Scientist: The target is a GyrI-like small molecule binding domain-containing protein from Nonomuraea: MLVELKTYGPATCLSVTGMGAPGGAEHVAAIGALFAVAGGMGGPAGPLEGLWWVEDPRPGLEVERELWRWHLMLPAAGALEPGALESARELVRSPGSAVDRVRVVTYTEGLCVEALHLGPFSEEYVTLKAMEEFMAERGLVVNGPHHEVYLTPLDDPEPRTVLRQPVRQG

The starting design is a 65-residue minibinder: MKKEMSKQEFYKLAFEFAKVAATKDDKEKEKKKKELKEKLRKFLKENPDSENAQYAWLFLQLLSN

A model of the two together, with the target as the first chain:
Amino acid sequence: MLVELKTYGPATCLSVTGMGAPGGAEHVAAIGALFAVAGGMGGPAGPLEGLWWVEDPRPGLEVERELWRWHLMLPAAGALEPGALESARELVRSPGSAVDRVRVVTYTEGLCVEALHLGPFSEEYVTLKAMEEFMAERGLVVNGPHHEVYLTPLDDPEPRTVLRQPVRQG
Amino acid sequence: MKKEMSKQEFYKLAFEFAKVAATKDDKEKEKKKKELKEKLRKFLKENPDSENAQYAWLFLQLLSN
């Protein structure tokens, strides 16, 4: 397993923030809105990504999945054009959809510890532990939410996910 | 080109996906899911090398839950 330090500069994405279990109604609606809006402008320009956290002092994996909070992100061509977001919303707005919750966000994560997770989400704790050990060896502490980049669809037989943790010197 | 036309085809499927996700009536939603899954399978068969194939697979998985 390869764990690396990488530095990430500014990135602009379409985003929706919400709460709920992966694959649940809120999560699916947010994904639908992101891809609809992207299709109404220049189309998707990269993998779906997610920032994940809980509003609970317990470790996130011990918290009920319905209470998991997320910031879903989708790179899209044309997202930097003024007015592109509202034009896309008007093209793809439909009753009940989450299209109006889509925002354009520019974020900078800076220094990150990163690893490619090969396997199901239920085994991510193995990869996360290796990342935590890498951080401990170097005096690094967390500096932002847990970040996942989904290189494969949800139930792919050979799942691949980039796990990324913004860090700073402790 | 044929690749640009397949992108426009995918964008229409993404719009349909968002509408299915927003559908409240259970019977209507299930009917739309079935219809959209067939369109997604057709897209993947005809466009296996599309950059959008990964997203079409994601939609199929989400529609199957």

Where do they meet?

Colleague: Binder helices 1 and 3 lie against a target helix carrying V28, I31, G32 and F35, and reach the neighboring regions around P44, V92 to S97, and L154. All the structures and binding effects here are computed, not measured. Each trial is compared with the template, the best design so far.

Scientist: Binder A18, in helix 1, rests against target G32. What does A18->V do?

Colleague: It is predicted to bind much worse, with no reliable placement on the target. Glycine lets a neighboring helix come very close, so this arrangement may leave no room for valine's branches.

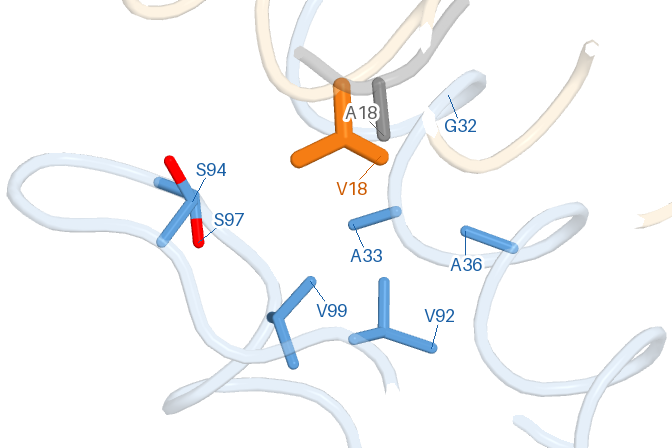
A18->V near target G32, A33 and V99, with the old side chain gray, the new one orange and target residues blue. Throughout, dashed lines are the polar contacts of just the one model drawn; the description keeps to bonds found in a majority of the models.

Scientist: How about A21->I + Q61->E + L62->E? Binder A21 touches target V28, and L62 touches V28 and I31. Q61 lies against L154 and D155, hydrogen bonding to the L154 backbone.

Colleague: That scores far below the template, and the docking becomes uncertain. Bulk and charge both arrive near the greasy V28, but the swaps cannot be judged separately.

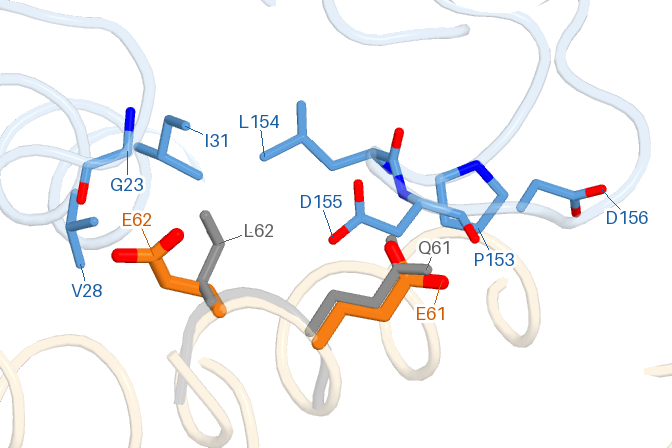
L62->E and Q61->E overlaid on the template's pose, near target V28, I31, L154 and D155.

Scientist: In helix 3, Y55 contacts target F35 and P44 and hydrogen bonds to the G46 backbone, while F59 also meets F35. What about Y55->H + F59->W?

Colleague: A large predicted loss, with no dependable pose. One ring shrinks and the other grows, which may spoil the fit around F35.

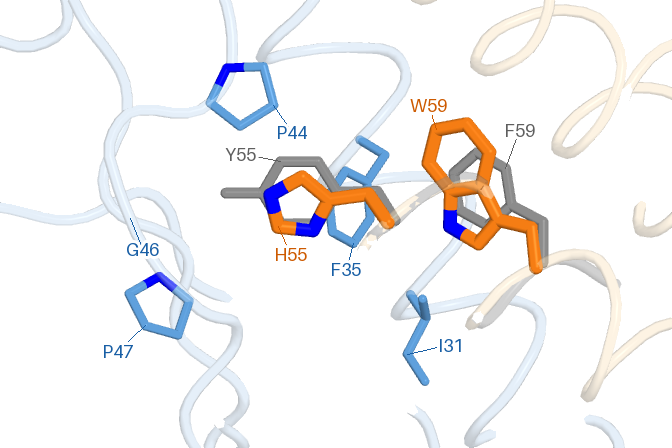
Y55->H and F59->W overlaid on the template's pose, near target F35, P44 and G46.

Scientist: Take Y11->T + Y55->F + L58->Q. Binder Y11 covers target G39 and G43 and hydrogen bonds to the G42 backbone. Y55 has its G46 bond, and both it and L58 touch F35.

Colleague: The set is predicted to destabilize the complex severely, leaving its geometry unclear. Both tyrosines go and a hydrophobic contact turns polar, any of which could matter.

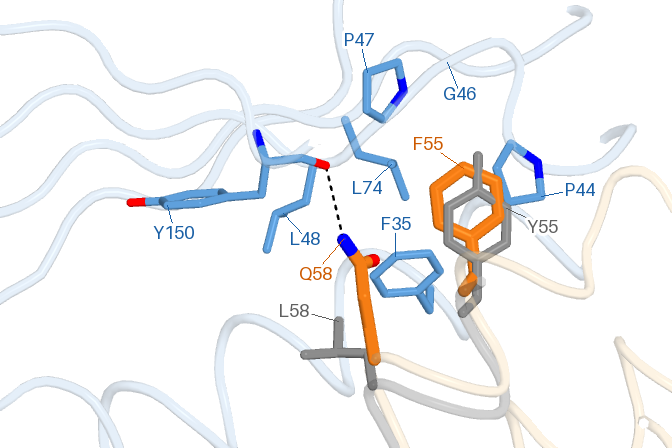
Y55->F and L58->Q near target F35, P44 and G46.

Scientist: And L58->V alone, at that F35 contact?

Colleague: It also scores far lower, without a trustworthy pose. Valine is shorter and less comfortable in a helix, so being hydrophobic is apparently not enough.

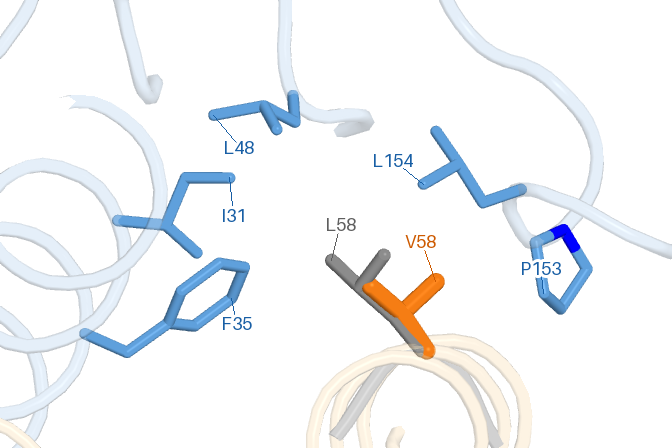
L58->V overlaid on the template's pose, near target I31, F35 and L48.

Scientist: Binder K19 lies against target S94, with Y55 and F59 still on F35. What comes of K19->F + Y55->R + F59->Y?

Colleague: They are predicted to be very harmful, and no clear binding mode emerges. Adding charge and a hydroxyl beside F35 is a plausible cost, though the swap at 19 may contribute.

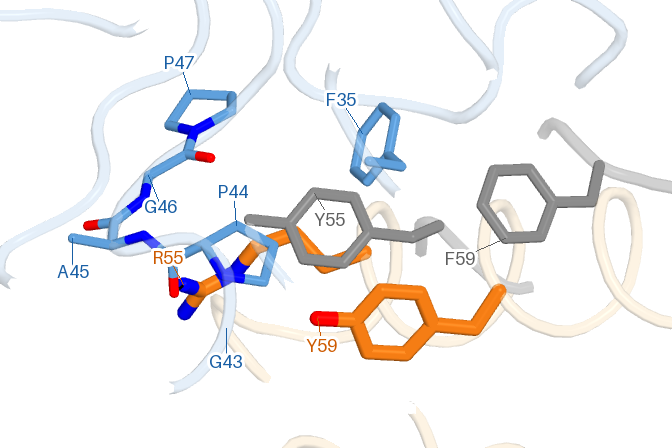
Y55->R and F59->Y near target F35, P44 and G46.

Scientist: What about A22->E, where helix 1 meets target G96 and S97?

Colleague: Predicted binding falls sharply, and the binder finds no convincing position. A long, charged side chain may be hard to accommodate against that loop.

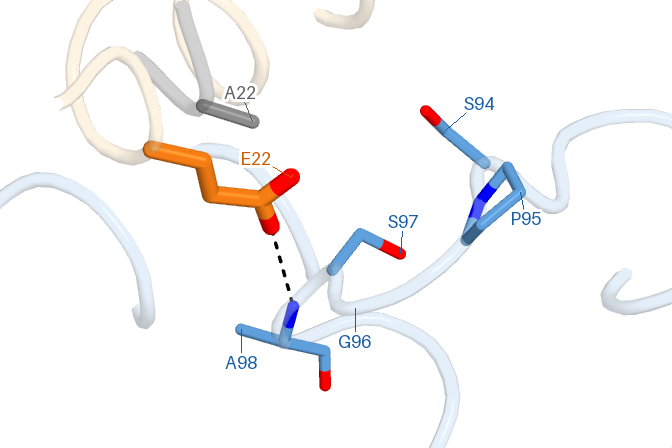
A22->E near target S94, G96 and S97.

Scientist: Q61->I replaces the glutamine bonded to the target's L154 backbone. How does it fare?

Colleague: Far below the template, with the pose in doubt. Isoleucine cannot make that hydrogen bond, which may matter in this arrangement.

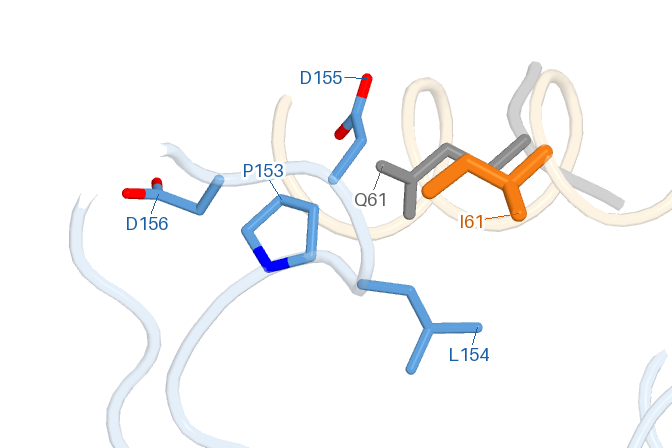
Q61->I near target P153, L154 and D155.

Scientist: Now F15->A + Q61->E + L62->E. Binder F15 touches target V92, Q61 holds L154, and L62 meets V28 and I31.

Colleague: This is predicted to bind better and becomes the template. The binder shifts: A15 only grazes A36, V92 and S94, E61 has no lasting contact, and E62 meets A25. Binder F10 and Y11 pick up F35, and Y11 also P44, while F17 leaves I31 and G32, and A18 leaves G32.

The same glutamates scored poorly alongside A21->I with F15 present. Removing that ring may permit the new seating, though the two trials also differ at 21.

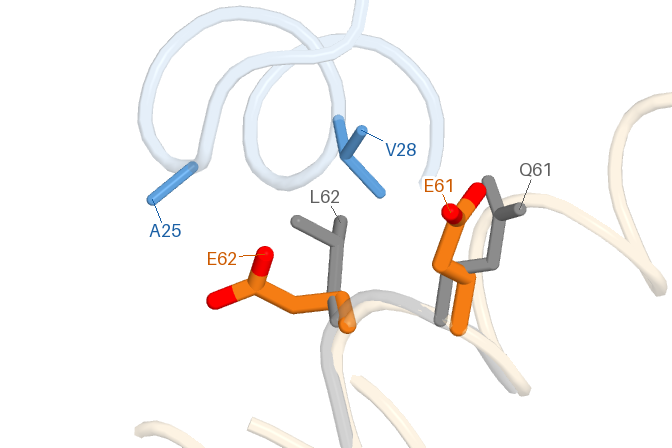
L62->E and Q61->E near target A25 and V28, with the old binder overlaid on the new pose.

Scientist: From there, what about A15->M + F59->Y? A15 makes those light contacts, and F59 now sits on target V28 and G32.

Colleague: A steep predicted loss, with no well-defined complex. Restored bulk at 15 could obstruct the shifted pose, or the new hydroxyl could be buried without a partner.

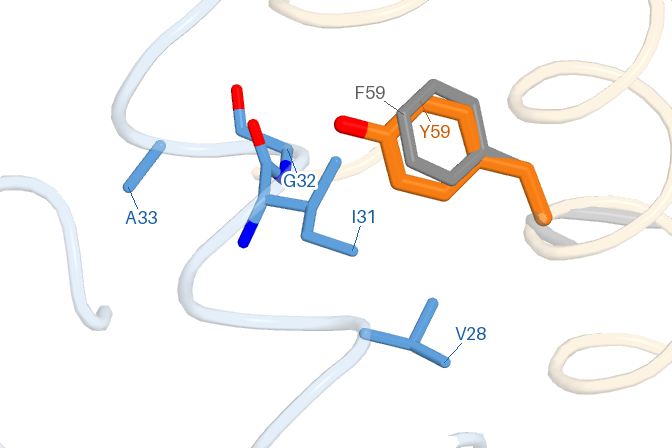
F59->Y overlaid on the template's pose, near target V28, I31 and G32.

Scientist: And A15->S + N52->D + E62->D? Binder A15 brushes target A36, V92 and S94, N52 skims F35, and E62 touches A25.

Colleague: Together they score far lower, and the placement is unreliable. Such light contacts explain little, although serine and aspartate generally support helices less well than alanine and glutamate.

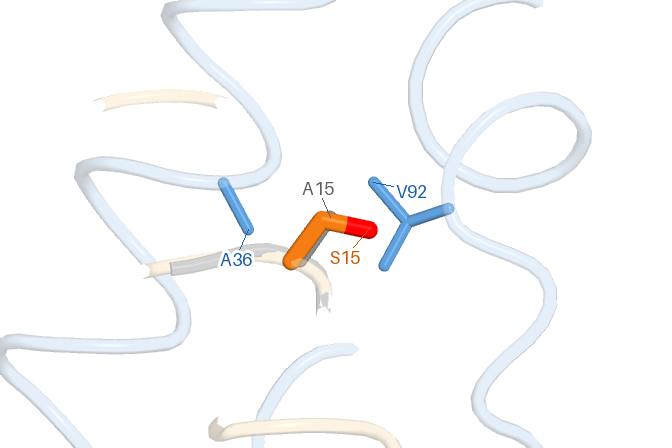
A15->S near target A36 and V92.

Scientist: Binder A18 now only brushes target V92, S94, S97 and V99. What does A18->V do on this template?

Colleague: Here it is predicted to stabilize the complex, and it is carried forward. V18 nestles against G32, A33 and V99. Binder A14 gains G32, A22 gains S97, and K19 forms a hydrogen bond to the V92 backbone. The shift seems to have opened a space that valine fills, so the same swap has opposite predicted effects in the two poses.

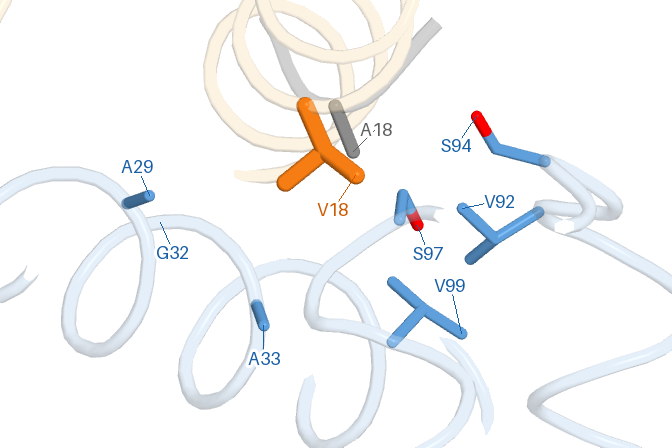
A18->V near target G32, A33 and V99.

Scientist: Consider Y11->N + A14->V + Y55->P. Binder Y11 spans target F35, G39, G43 and P44. A14 faces G32, F35 and A36, and Y55 touches I31, F35 and L48.

Colleague: The combination is predicted to bind far worse, with no credible docking. Two broad rings vanish, valine may crowd a close contact, and proline can disrupt helix 3. Their shares are unknown.

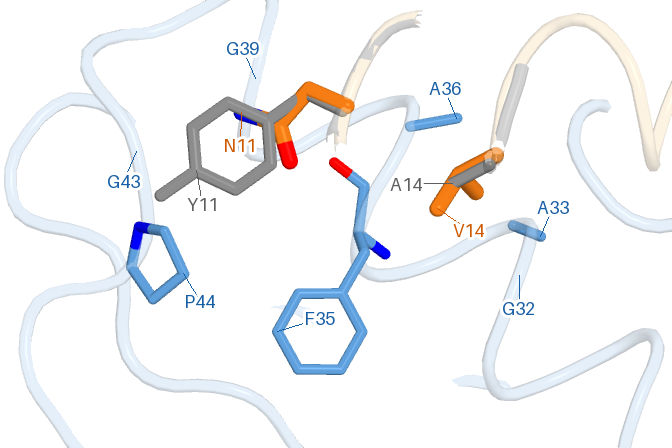
Y11->N and A14->V overlaid on the template's pose, near target G32, F35, A36 and P44.

Scientist: What of A22->T, with the alanine against target S97?

Colleague: It is predicted to be harmless but no real help, so the template stays. T22 keeps S97 and hydrogen bonds to S94, while binder F59 gains I31. The new bond may merely replace one to water.

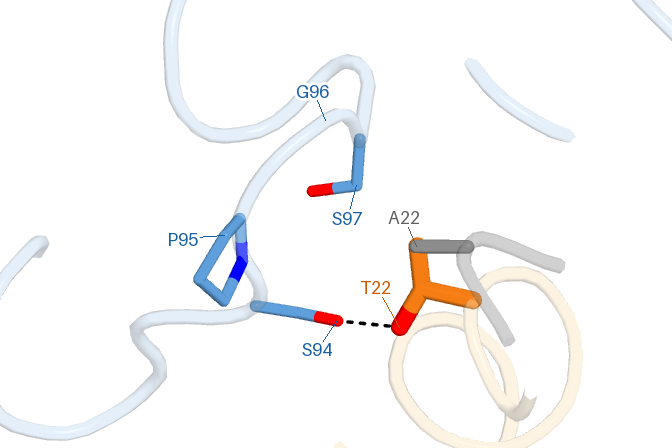
A22->T near target S94 and S97.

Scientist: Neither S6 nor A21 in helix 1 has a persistent target contact now. What happens with S6->A + A21->I?

Colleague: A predicted gain, and both swaps enter the template. Neither new residue makes steady contact either, so the interface does not explain it. An effect on the binder's own fold is possible.

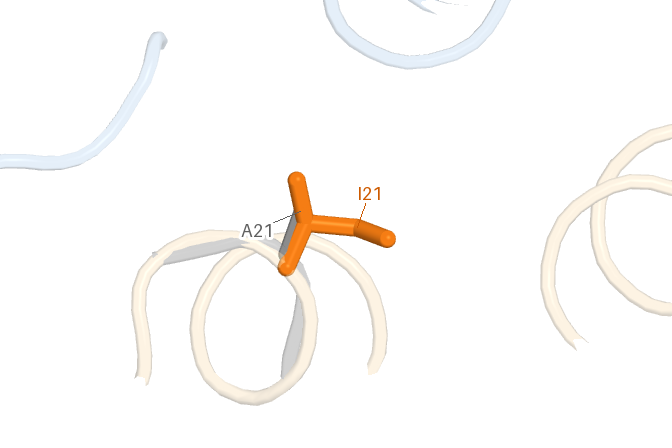
A21->I, with no target residue close enough to be drawn.

Scientist: How about A15->E + K19->S + A22->H? Binder A15 lightly touches target A36, V92 and S94, K19 lies along S94, and A22 meets S97.

Colleague: That scores far below the template. E15 presses against V92, S19 hardly reaches S94, and H22 contacts S97 and A98, hydrogen bonding to the A98 backbone. A charge against valine or the lost lysine contact may outweigh that bond.

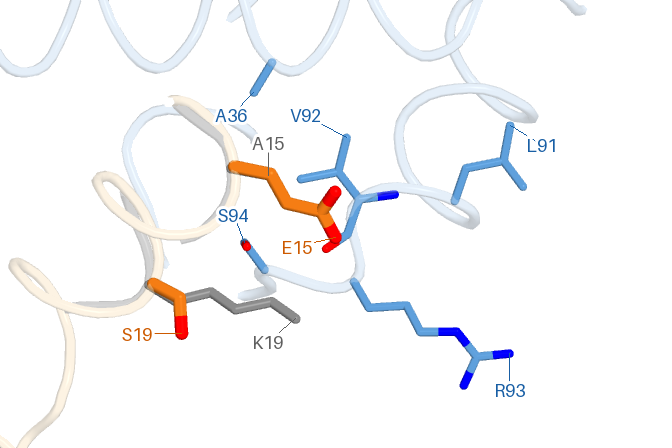
A15->E and K19->S near target A36, V92 and S94.

Scientist: And K42->R, in helix 2, where the lysine has no regular contact with the target?

Colleague: Predicted binding is essentially unchanged, and the template stands. Arginine keeps the charge and likewise stays off the interface.

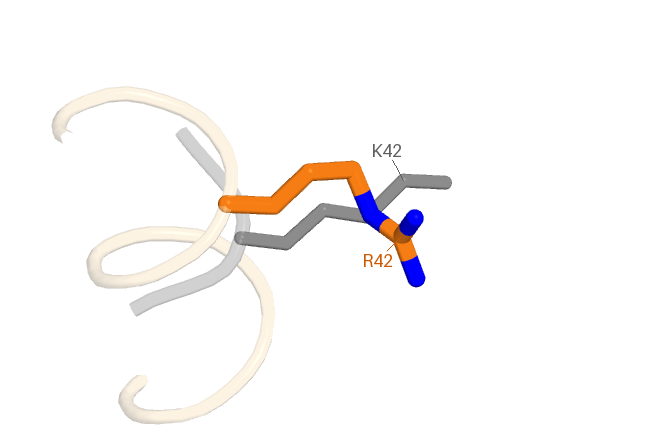
K42->R, with no target residue near enough to be shown.

Scientist: Which design comes out best overall?

Colleague: The one carrying S6->A + F15->A + A18->V + A21->I + Q61->E + L62->E. It scores far above the start, with a confidently predicted interface: MKKEMAKQEFYKLAAEFVKVIATKDDKEKEKKKKELKEKLRKFLKENPDSENAQYAWLFLEELSN

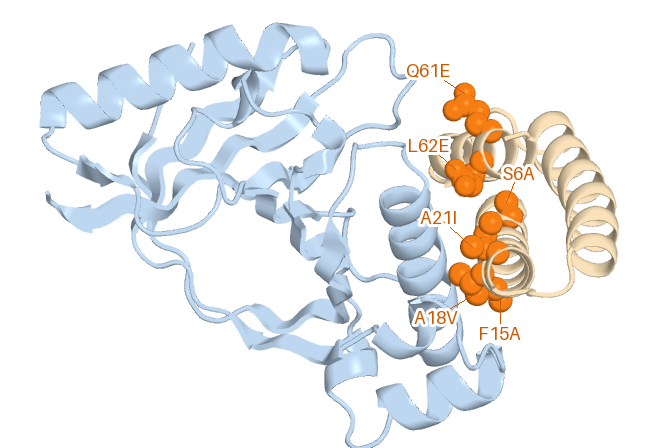
The final complex, with the target pale blue, the binder pale orange and side chains that differ from the start as orange spheres.

Scientist: So what does this target want from a binder?

Colleague: The predictions favor close hydrophobic cover of its helix from V28 to G39. Aromatic binder residues F10, Y11 and Y55 surround target F35, while F17, L58 and F59 cover V28. Small A14 and medium-sized V18 fit over G32, with valine favored only in the shifted pose. At the edges, binder K19 meets S94, alanine or threonine at 22 meets S97, E62 touches A25, and Q54 hydrogen bonds to the L154 backbone.

They also favor alanine at 15, and disfavor replacing the rings at 11, 55 and 59, though that evidence comes from combined swaps. Valine at 58, glutamate at 22 and isoleucine at 61 are each predicted to be harmful in the starting pose. When the binder shifts, such preferences are worth checking again.